A tyrosine on an exposed β-strand was the landmark of this site on sex-regulated protein janus-B, from Rhabditida. It offered a binder both an aromatic ring to lean against and a backbone to pair with, and a neighbouring helix formed most of the remaining surface.

Target sequence: MSLRNVPDVDIDPEGVFKYIMIKVTAKQTSEEKMIVRGYKHCKWHKNIFKQTEKEIGASFSLKCVGGGRIMHEPQKKSLFVYGYSQRYGPAKHEQTVNLLQKKYPEYKITYSYEGY

Starting nanobody: QVQLQESGGGLVQPGGSLRLSCAASGFTVRDYVMSWVRQAPGEGREWVSGIEANSVTTDYADSVKGRFTIARDNVKNTLYLLMDSLKSDDTAVYYCAKNSWVLIGKRVELKRSWGQGTQVTVSS

Co-folded model of the target and the binder:
Amino acid sequence: MSLRNVPDVDIDPEGVFKYIMIKVTAKQTSEEKMIVRGYKHCKWHKNIFKQTEKEIGASFSLKCVGGGRIMHEPQKKSLFVYGYSQRYGPAKHEQTVNLLQKKYPEYKITYSYEGY
Amino acid sequence: QVQLQESGGGLVQPGGSLRLSCAASGFTVRDYVMSWVRQAPGEGREWVSGIEANSVTTDYADSVKGRFTIARDNVKNTLYLLMDSLKSDDTAVYYCAKNSWVLIGKRVELKRSWGQGTQVTVSS
């Protein structure tokens, strides 16, 4: 799997769920990018990281650079990024919003560092 | 008042080239994240390319990478999209967009301002 085939954004289609921002580095080329992952079935931010490691494989080095929560309301075309991870600290939510707007260009996207 | 006016669209054959322009007024394009977004008939909007504020850093959708180039002329206050090796799948209305961060209550909203769009049609 090449770095370009790793999706920049993979989040649940609806609901409130934990998310993390991950720096992905291709071991052979040292090429890197930031990705967003968030899933309701992951009870802890670490679960998201572990799942992502399994999915994209050993050709990549992963570093979680922070987290929080996302409220995804597809009927309103709305995404709200907020809070922090107790394990990883807060992600830079404006970077998360910039990635999300590429996948959801018609959405109203907001963030706050408040909340958990 | 923010205004964005796209131009340079038209009818081209597959493999052809076009340069789209987006003239901006009411703000300085250098200071904002600027992007191109397109919409094919009957489809949702697709982000195509972006350029970071106060930077030469650019990014592209996989579908256009290597064929399209985004550029900013800060003297003319204009954003460009240089399109090469055009395909029929590139047929769409192309919009120029400006990103702004706006505090609304306790939340920061990514506000996008759009132009009217310019039609690009790739057909034999």
């Amino acid at each position: 799997m090449s770095l370009r085939n790793v999706p920049d954004v993979d989040i649940d289609p609806e609901g409130v769920f934990k998310y993390i921002m991950i720096k992905v580095t291709a071991k052979q080329t040292s090429e890197e990018k930031m990705i967003v992952r968030g899933y309701k079935h992951c009870k802890w931010h670490k679960n998201i990281f572990k799942q992502t490691e399994k999915e994209i494989g050993a050709s990549f080095s992963l570093k979680c650079v922070g987290g929080g929560r996302i409220m995804h309301e597809p009927q309103k075309k709305s995404l709200f990024v907020y809070g922090y991870s107790q394990r990883y600290g807060p992600a830079k939510h404006e970077q998360t919003v910039n990635l999300l707007q590429k996948k959801y260009p018609e959405y109203k996207i907001t963030y706050s560092y408040e909340g958990y | 008042q923010v205004q964005l006016q796209e131009s340079g669209g038209g009818l081209v054959q597959p493999g052809g080239s076009l340069r789209l322009s987006c003239a901006a007024s009411g703000f300085t394009v250098r200071d904002y994240v600027m992007s191109w977004v397109r919409q094919a008939p009957g489809e949702g909007r697709e982000w195509v390319s972006g350029i970071e504020a106060n930077s030469v850093t650019t990014d592209y959708a996989d579908s256009v990478k290597g064929r399209f180039t985004i550029a900013r002329d800060n003297v003319k206050n204009t954003l460009y999209l240089l399109m090469d090796s055009l395909k029929s799948d590139d047929t769409a209305v192309y919009y120029c967009a400006k990103n702004s961060w706006v505090l609304i209550g306790k939340r920061v909203e990514l506000k996008r301002s759009w132009g009217q769009g310019t039609q690009v049609t790739v057909s034999s």

All structures and outcomes here came from computation, and none was measured in a lab. Residues are numbered sequentially along each chain, not by an antibody scheme.

In the starting design, CDR3 residues Arg107 to Leu110 ran alongside the target strand that carries this tyrosine, Tyr111. The binder's Trp101 lay against the helix, while its framework residues Trp47 and Asp59 met target Lys102 and its Arg45 met target Glu106. Each trial made one or two swaps in the incumbent, the best design up to that point, and was compared with it.

## Trial 1: R112V

R112V, in CDR3, left computed binding about the same, and the starting design stayed the incumbent. The arginine had hydrogen bonded to the backbone of target Pro105, whereas valine only grazed target Gln101. That bond was apparently dispensable, or its loss was offset.

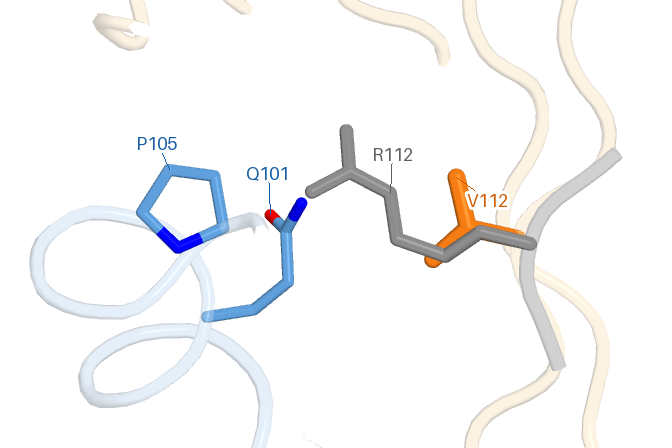
R112V near target Gln101 and Pro105, with the old side chain in gray, the new one in orange and target residues in blue. In every panel, a dashed line is a polar contact in that particular model; the text counts only contacts that most of the models share.

## Trial 2: D59W+R107V

D59W+R107V was predicted to bind worse. Asp59, in CDR2, had formed a salt bridge with target Lys102, and Arg107 had rested on target Phe80 and Thr110. The variant could not be placed reliably. Tryptophan cannot supply the negative charge and valine lacks arginine's reach, so either swap may have been responsible.

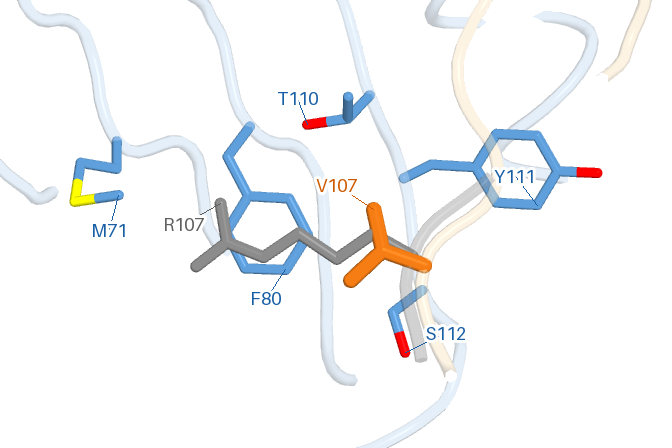
The R107V swap near target Phe80, Thr110 and Tyr111.

## Trial 3: R107K+V108F

With R107K+V108F, computed binding went down sharply. Next to Arg107, the binder's Val108 had made a backbone hydrogen bond with target Tyr111 and packed against it. No dependable arrangement emerged for the variant. Lysine keeps the charge but loses arginine's flat guanidinium group, and phenylalanine may have crowded the paired strands, though the two effects could not be separated.

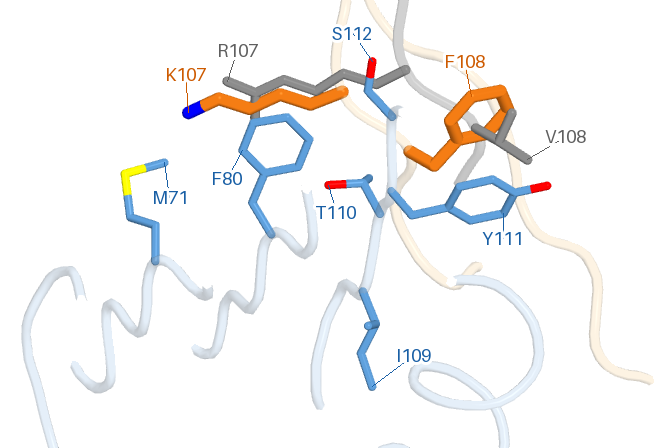
R107K+V108F laid onto the earlier design's pose, near target Phe80, Thr110 and Tyr111.

## Trial 4: R112E

R112E made a far poorer predicted binder. Glutamate cannot donate the hydrogen bond that arginine gave to the backbone of target Pro105, and its own position was uncertain. Since valine had given up that bond harmlessly, the negative charge was the likelier problem, perhaps because backbone carbonyls and target Glu106 lay nearby.

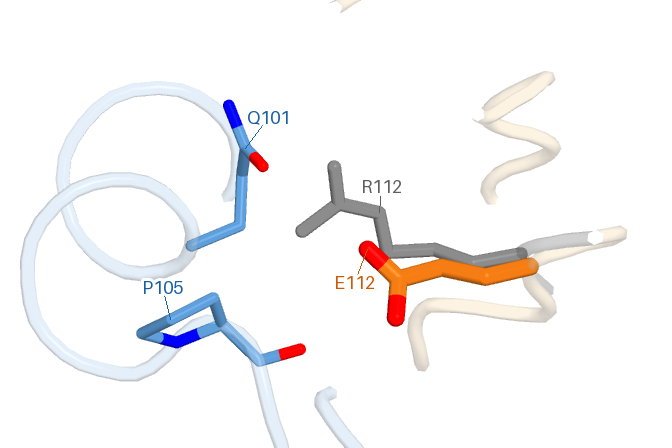
R112E laid onto the earlier design's pose, beside target Gln101 and Pro105.

## Trial 5: K106S

The CDR3 swap K106S was computed to be unfavorable. Lys106 had only brushed target Ser112 and Glu114, and the serine variant had no trustworthy placement, so the contacts explained little. One possibility is that the lysine helped through longer-range attraction to the glutamate.

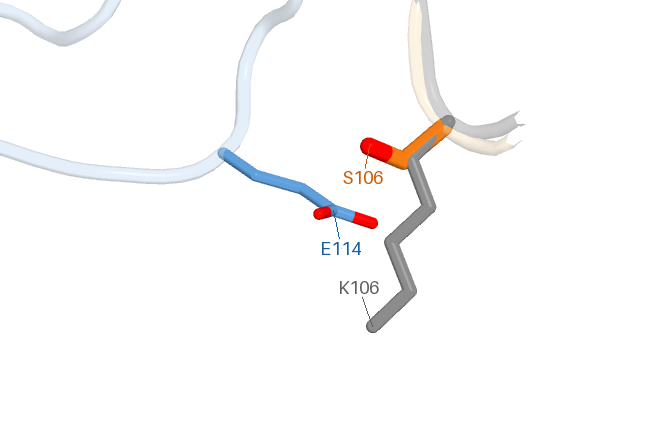
K106S beside target Glu114.

## Trial 6: R107V+V108W

Computed binding went down with R107V+V108W. The original pair had covered target Phe80, Thr110 and Tyr111, but where the replacements sat was unclear. The swaps turned a long side chain followed by a small one into the reverse, which may have suited this surface less well.

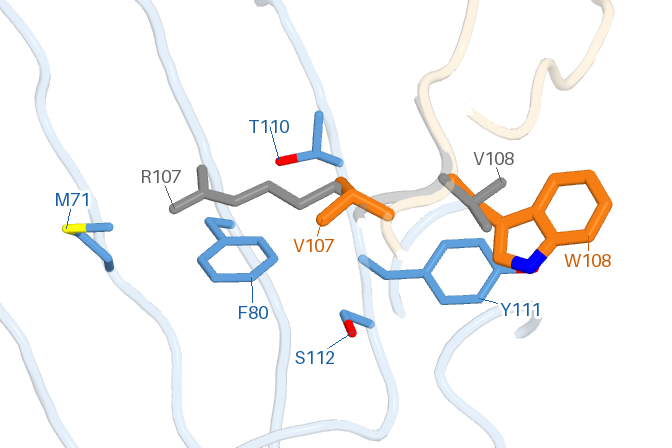
R107V+V108W near target Phe80, Thr110 and Tyr111.

## Trial 7: V108Y+E109S

V108Y+E109S gave a poorer predicted binder. Val108 had sat against target Tyr111, and Glu109 against target Lys108 and Thr110. With no reliable structure for the variant, two explanations stayed open: tyrosine may have been too bulky, or serine too short and uncharged to replace a glutamate beside a lysine.

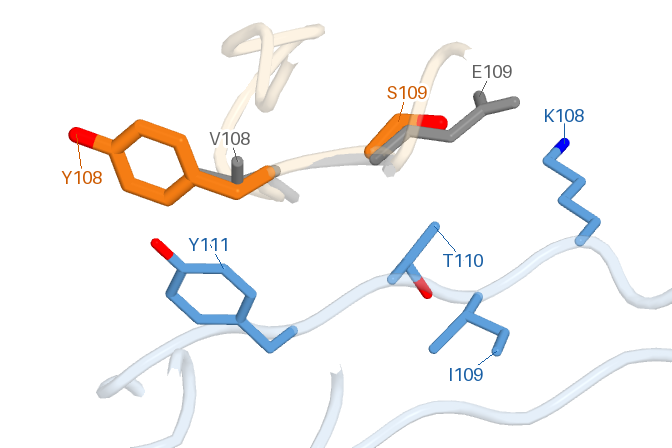
V108Y+E109S along target Lys108, Ile109, Thr110 and Tyr111.

## Trial 8: R107Y+V108W

The pair R107Y+V108W was predicted to bind worse. It put aromatic rings where the binder had met target Phe80 and Tyr111, but no convincing complex resulted. Rings need suitable spacing and angles to stack, and a strand held by backbone hydrogen bonds may have had little freedom to provide them.

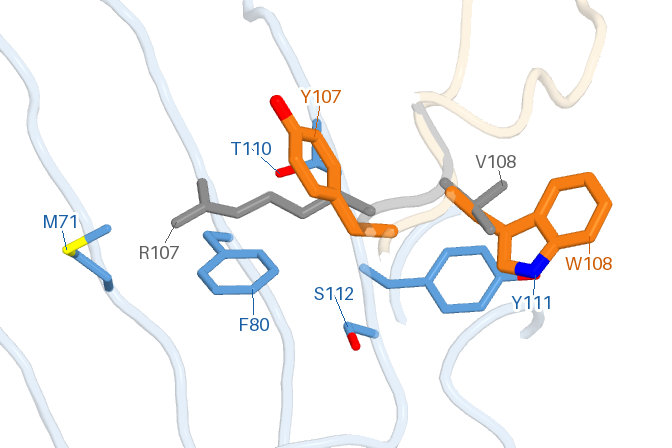
R107Y+V108W near target Phe80, Thr110 and Tyr111.

## Trial 9: R112P

R112P was computed to be roughly neutral, so the starting design remained the incumbent. Proline gave up the hydrogen bond to target Pro105 and lightly touched target Gln101, while the binder's Asn99 gained a hydrogen bond to target Asn98. The gain and the loss may have cancelled.

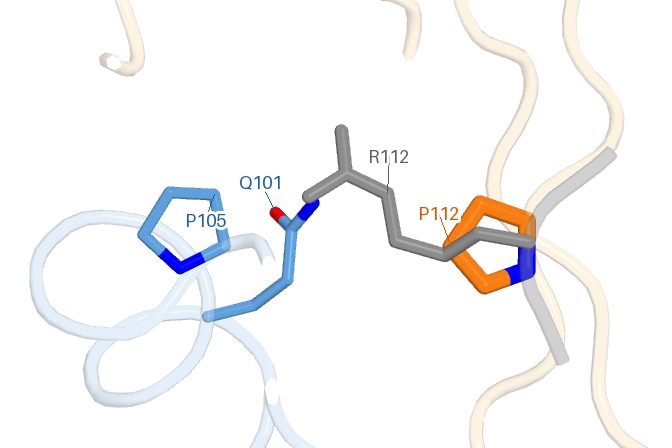
R112P beside target Gln101 and Pro105.

## Trial 10: V33I+W101L

With V33I+W101L, computed binding went up, and both swaps entered the new incumbent. In CDR1, Val33 had made no steady contact, whereas the longer isoleucine just reached target Asn98. In CDR3, Trp101 had packed against target Glu94, Val97, Asn98 and Tyr111, whereas leucine only skimmed Glu94 and Tyr111.

The contacts alone did not explain the gain. A smaller side chain at 101 may have let the loop settle more comfortably, or Ile33 may have helped at the helix, but neither swap was tried alone.

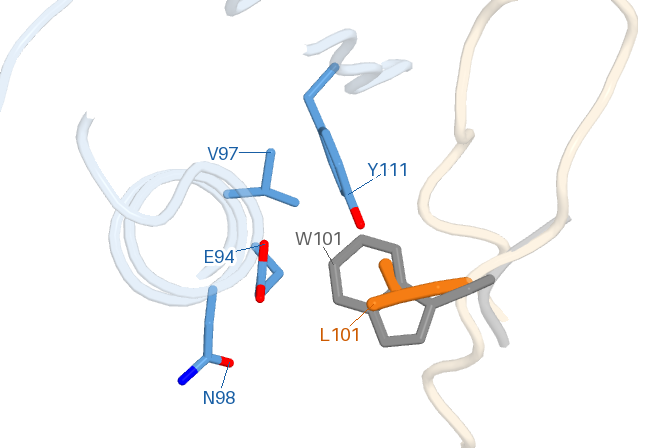
The W101L swap among target Glu94, Val97, Asn98 and Tyr111.

## Trial 11: N99D+R112N

N99D+R112N was predicted to bind far worse than the new incumbent. There, the binder's Asn99 had grazed target Gln101, and Arg112 had lain against target Pro105 while hydrogen bonding to the backbones of Pro105 and Tyr107. The variant's contacts could not be established. Asparagine was probably too short for those bonds, and aspartate may have brought an unpaired charge into the interface.

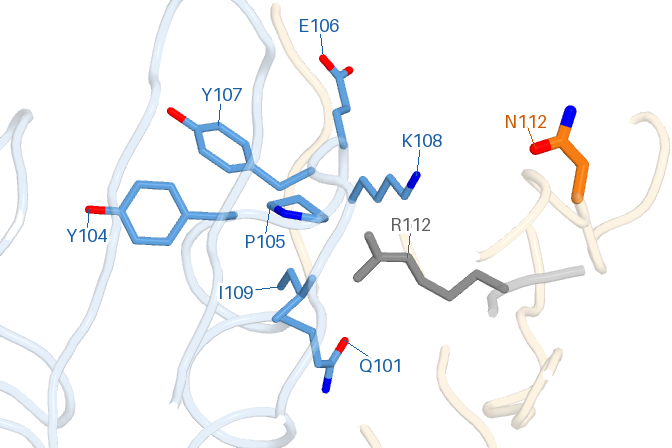
The R112N swap laid onto the earlier design's pose, near target Gln101, Pro105 and Tyr107.

## Trial 12: L101I

L101I sent computed binding steeply down. The leucine had made only glancing contact with target Glu94 and Tyr111, and the isoleucine variant could not be positioned with confidence, so the contacts did not account for so large an effect. Isoleucine branches closer to the backbone, which may have altered the shape of CDR3.

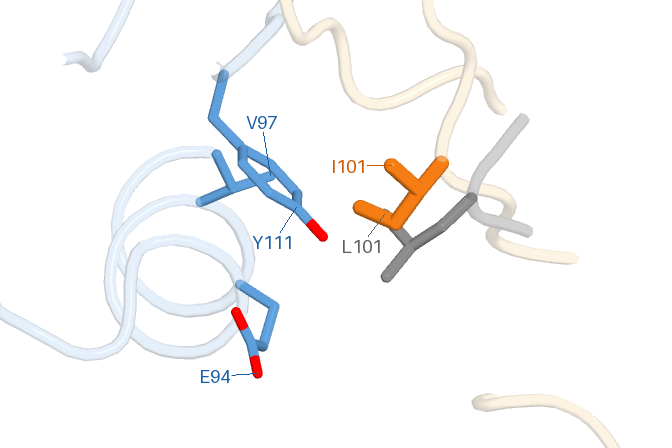
L101I laid onto the earlier design's pose, near target Glu94, Val97 and Tyr111.

## Trial 13: L110D

L110D was computed to be strongly unfavorable. The binder's Leu110 had linked the two parts of the site, packing against target Val97 and Gln101 on the helix while pairing its backbone with target Ile109 on the strand. The variant found no well-defined fit. Aspartate probably lost the nonpolar packing and put a charge where it would be costly to bury.

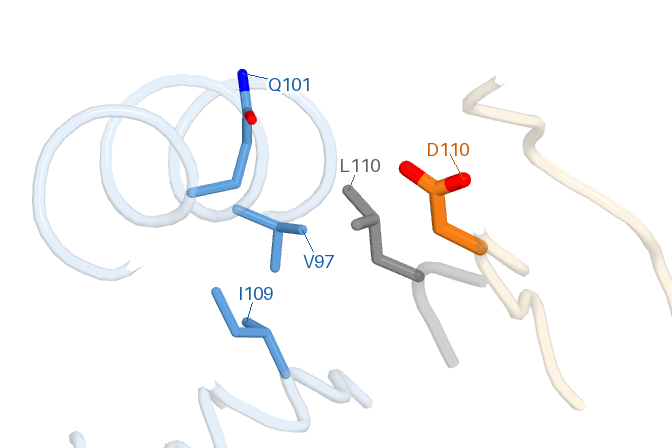
L110D laid onto the earlier design's pose, near target Val97, Gln101 and Ile109.

## Trial 14: V108T

V108T produced a much poorer predicted binder. Valine had nestled against target Tyr111, and although threonine has nearly the same shape, its placement was unresolved. The swap exchanges a methyl group for a hydroxyl, which suggests that a nonpolar surface against the tyrosine mattered.

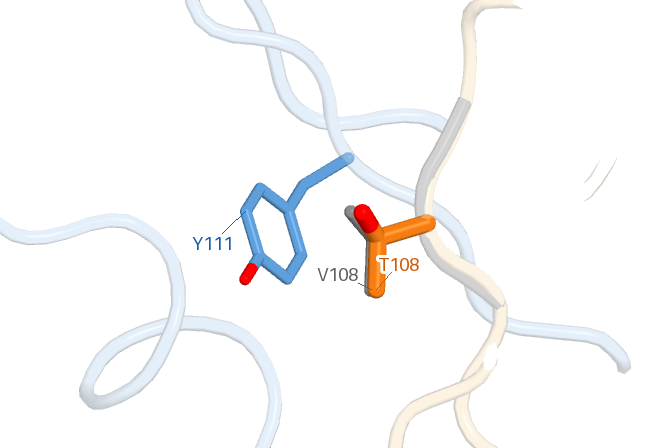
V108T beside target Tyr111.

## Trial 15: K106S+V108I

Computed binding went far down with K106S+V108I. The incumbent had light contacts from Lys106 to target Ser112 and Glu114, and a closer fit of Val108 to target Tyr111, while the variant gave no dependable complex. K106S had already been unfavorable in the starting design, so any cost of isoleucine's extra carbon remained uncertain.

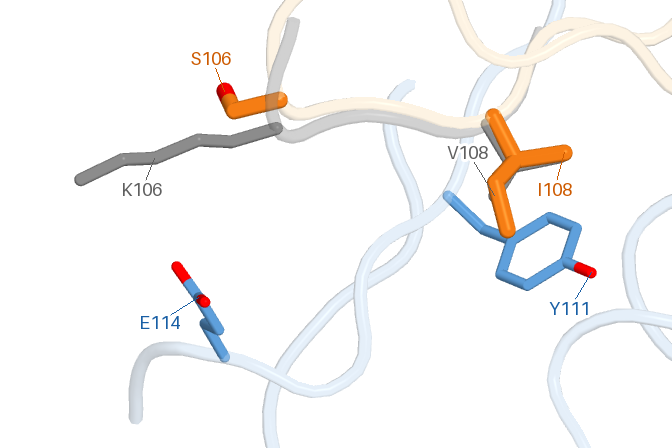
K106S+V108I near target Tyr111 and Glu114.

## Trial 16: L110I

The L110I variant was predicted to bind much worse. Leucine had fitted against target Val97 and Gln101 beside its backbone bond to target Ile109, but its isomer had no clear placement. As with aspartate, the loss may have come from disturbing that fit, and being hydrophobic did not appear to be enough.

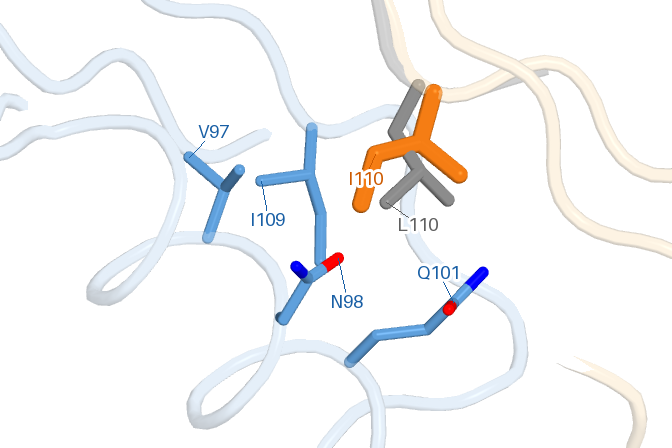
L110I among target Val97, Asn98, Gln101 and Ile109.

## Trial 17: R112V

R112V, now made alongside Ile33 and Leu101, gave a far better predicted binder and became the incumbent. Arginine's bonds to the backbones of target Pro105 and Tyr107 gave way to valine packing against target Gln101. Contacts also formed around target Asn98, where the binder's Ile33 and Leu110 now packed and its Asn99 made a hydrogen bond.

The same swap had been neutral in trial 1, so its value depended on one or both of the swaps adopted since. Plausibly, the nanobody could settle closer to the helix once the bulky Trp101 and Arg112 were both gone.

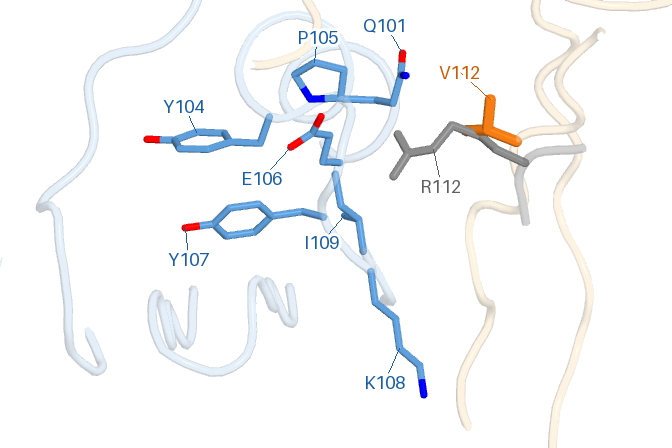
R112V near target Gln101, Pro105 and Tyr107.

## Trial 18: L101N+L110F

L101N+L110F was computed to be highly unfavorable. Leu101 had lightly touched target Glu94, Val97 and Tyr111, and Leu110 had been seated against target Val97, Asn98 and Gln101. The new contacts were uncertain. Phenylalanine may have been too large for that seat, or polar asparagine a poor neighbour for the valine and tyrosine.

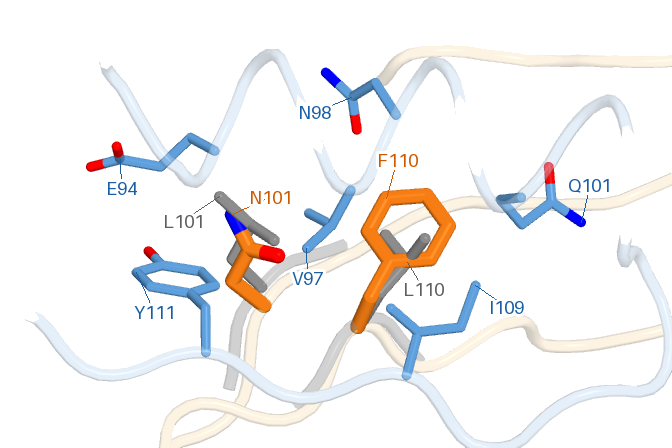
L101N+L110F near target Val97, Asn98, Gln101 and Tyr111.

## Trial 19: D59K

With D59K, computed binding went down heavily. Asp59 had formed its salt bridge with target Lys102 while lying near the like-charged target Asp8. Lysine could in principle have favored Asp8, but no reliable complex emerged. Turning the attraction to Lys102 into repulsion probably outweighed any such benefit.

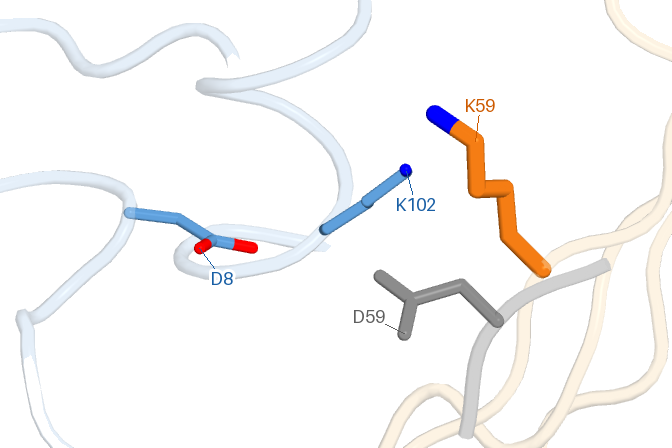
D59K near target Asp8 and Lys102.

## What the target wants from a binder

The best design was V33I+W101L+R112V, from trial 17. It was predicted to bind far better than the start, with a confidently modelled interface.

Final sequence: QVQLQESGGGLVQPGGSLRLSCAASGFTVRDYIMSWVRQAPGEGREWVSGIEANSVTTDYADSVKGRFTIARDNVKNTLYLLMDSLKSDDTAVYYCAKNSLVLIGKRVELKVSWGQGTQVTVSS

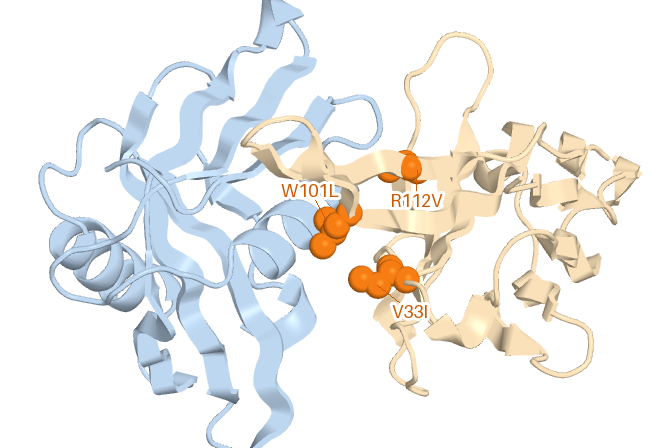
The whole final complex, with the target in pale blue, the binder in pale orange and the side chains that differ from the start as orange spheres.

The predictions favored a CDR3 strand whose Val108 and Leu110 paired with the backbones of target Tyr111 and Ile109. Small, nonpolar valine suited binder position 108, and leucine's particular shape suited 110. Every variant that changed either fared worse, including the close substitutes Thr108 and Ile110. The binder's long, charged Lys106, Arg107 and Glu109 were also best retained, although the latter two were changed only in combination with other swaps.

At the helix, the predictions favored moderate aliphatic side chains used together: Ile33 at target Asn98, Leu101 near target Val97 and Val112 at target Gln101. The binder's neutral Asn99 added a hydrogen bond, and its acidic Asp59 joined Trp47 at target Lys102. The predictions argued against a positive charge at binder position 59, a negative charge at 110 or 112, β-branching at 101 or 110 and polarity at 108, and less directly against aromatic bulk at 108 or 110.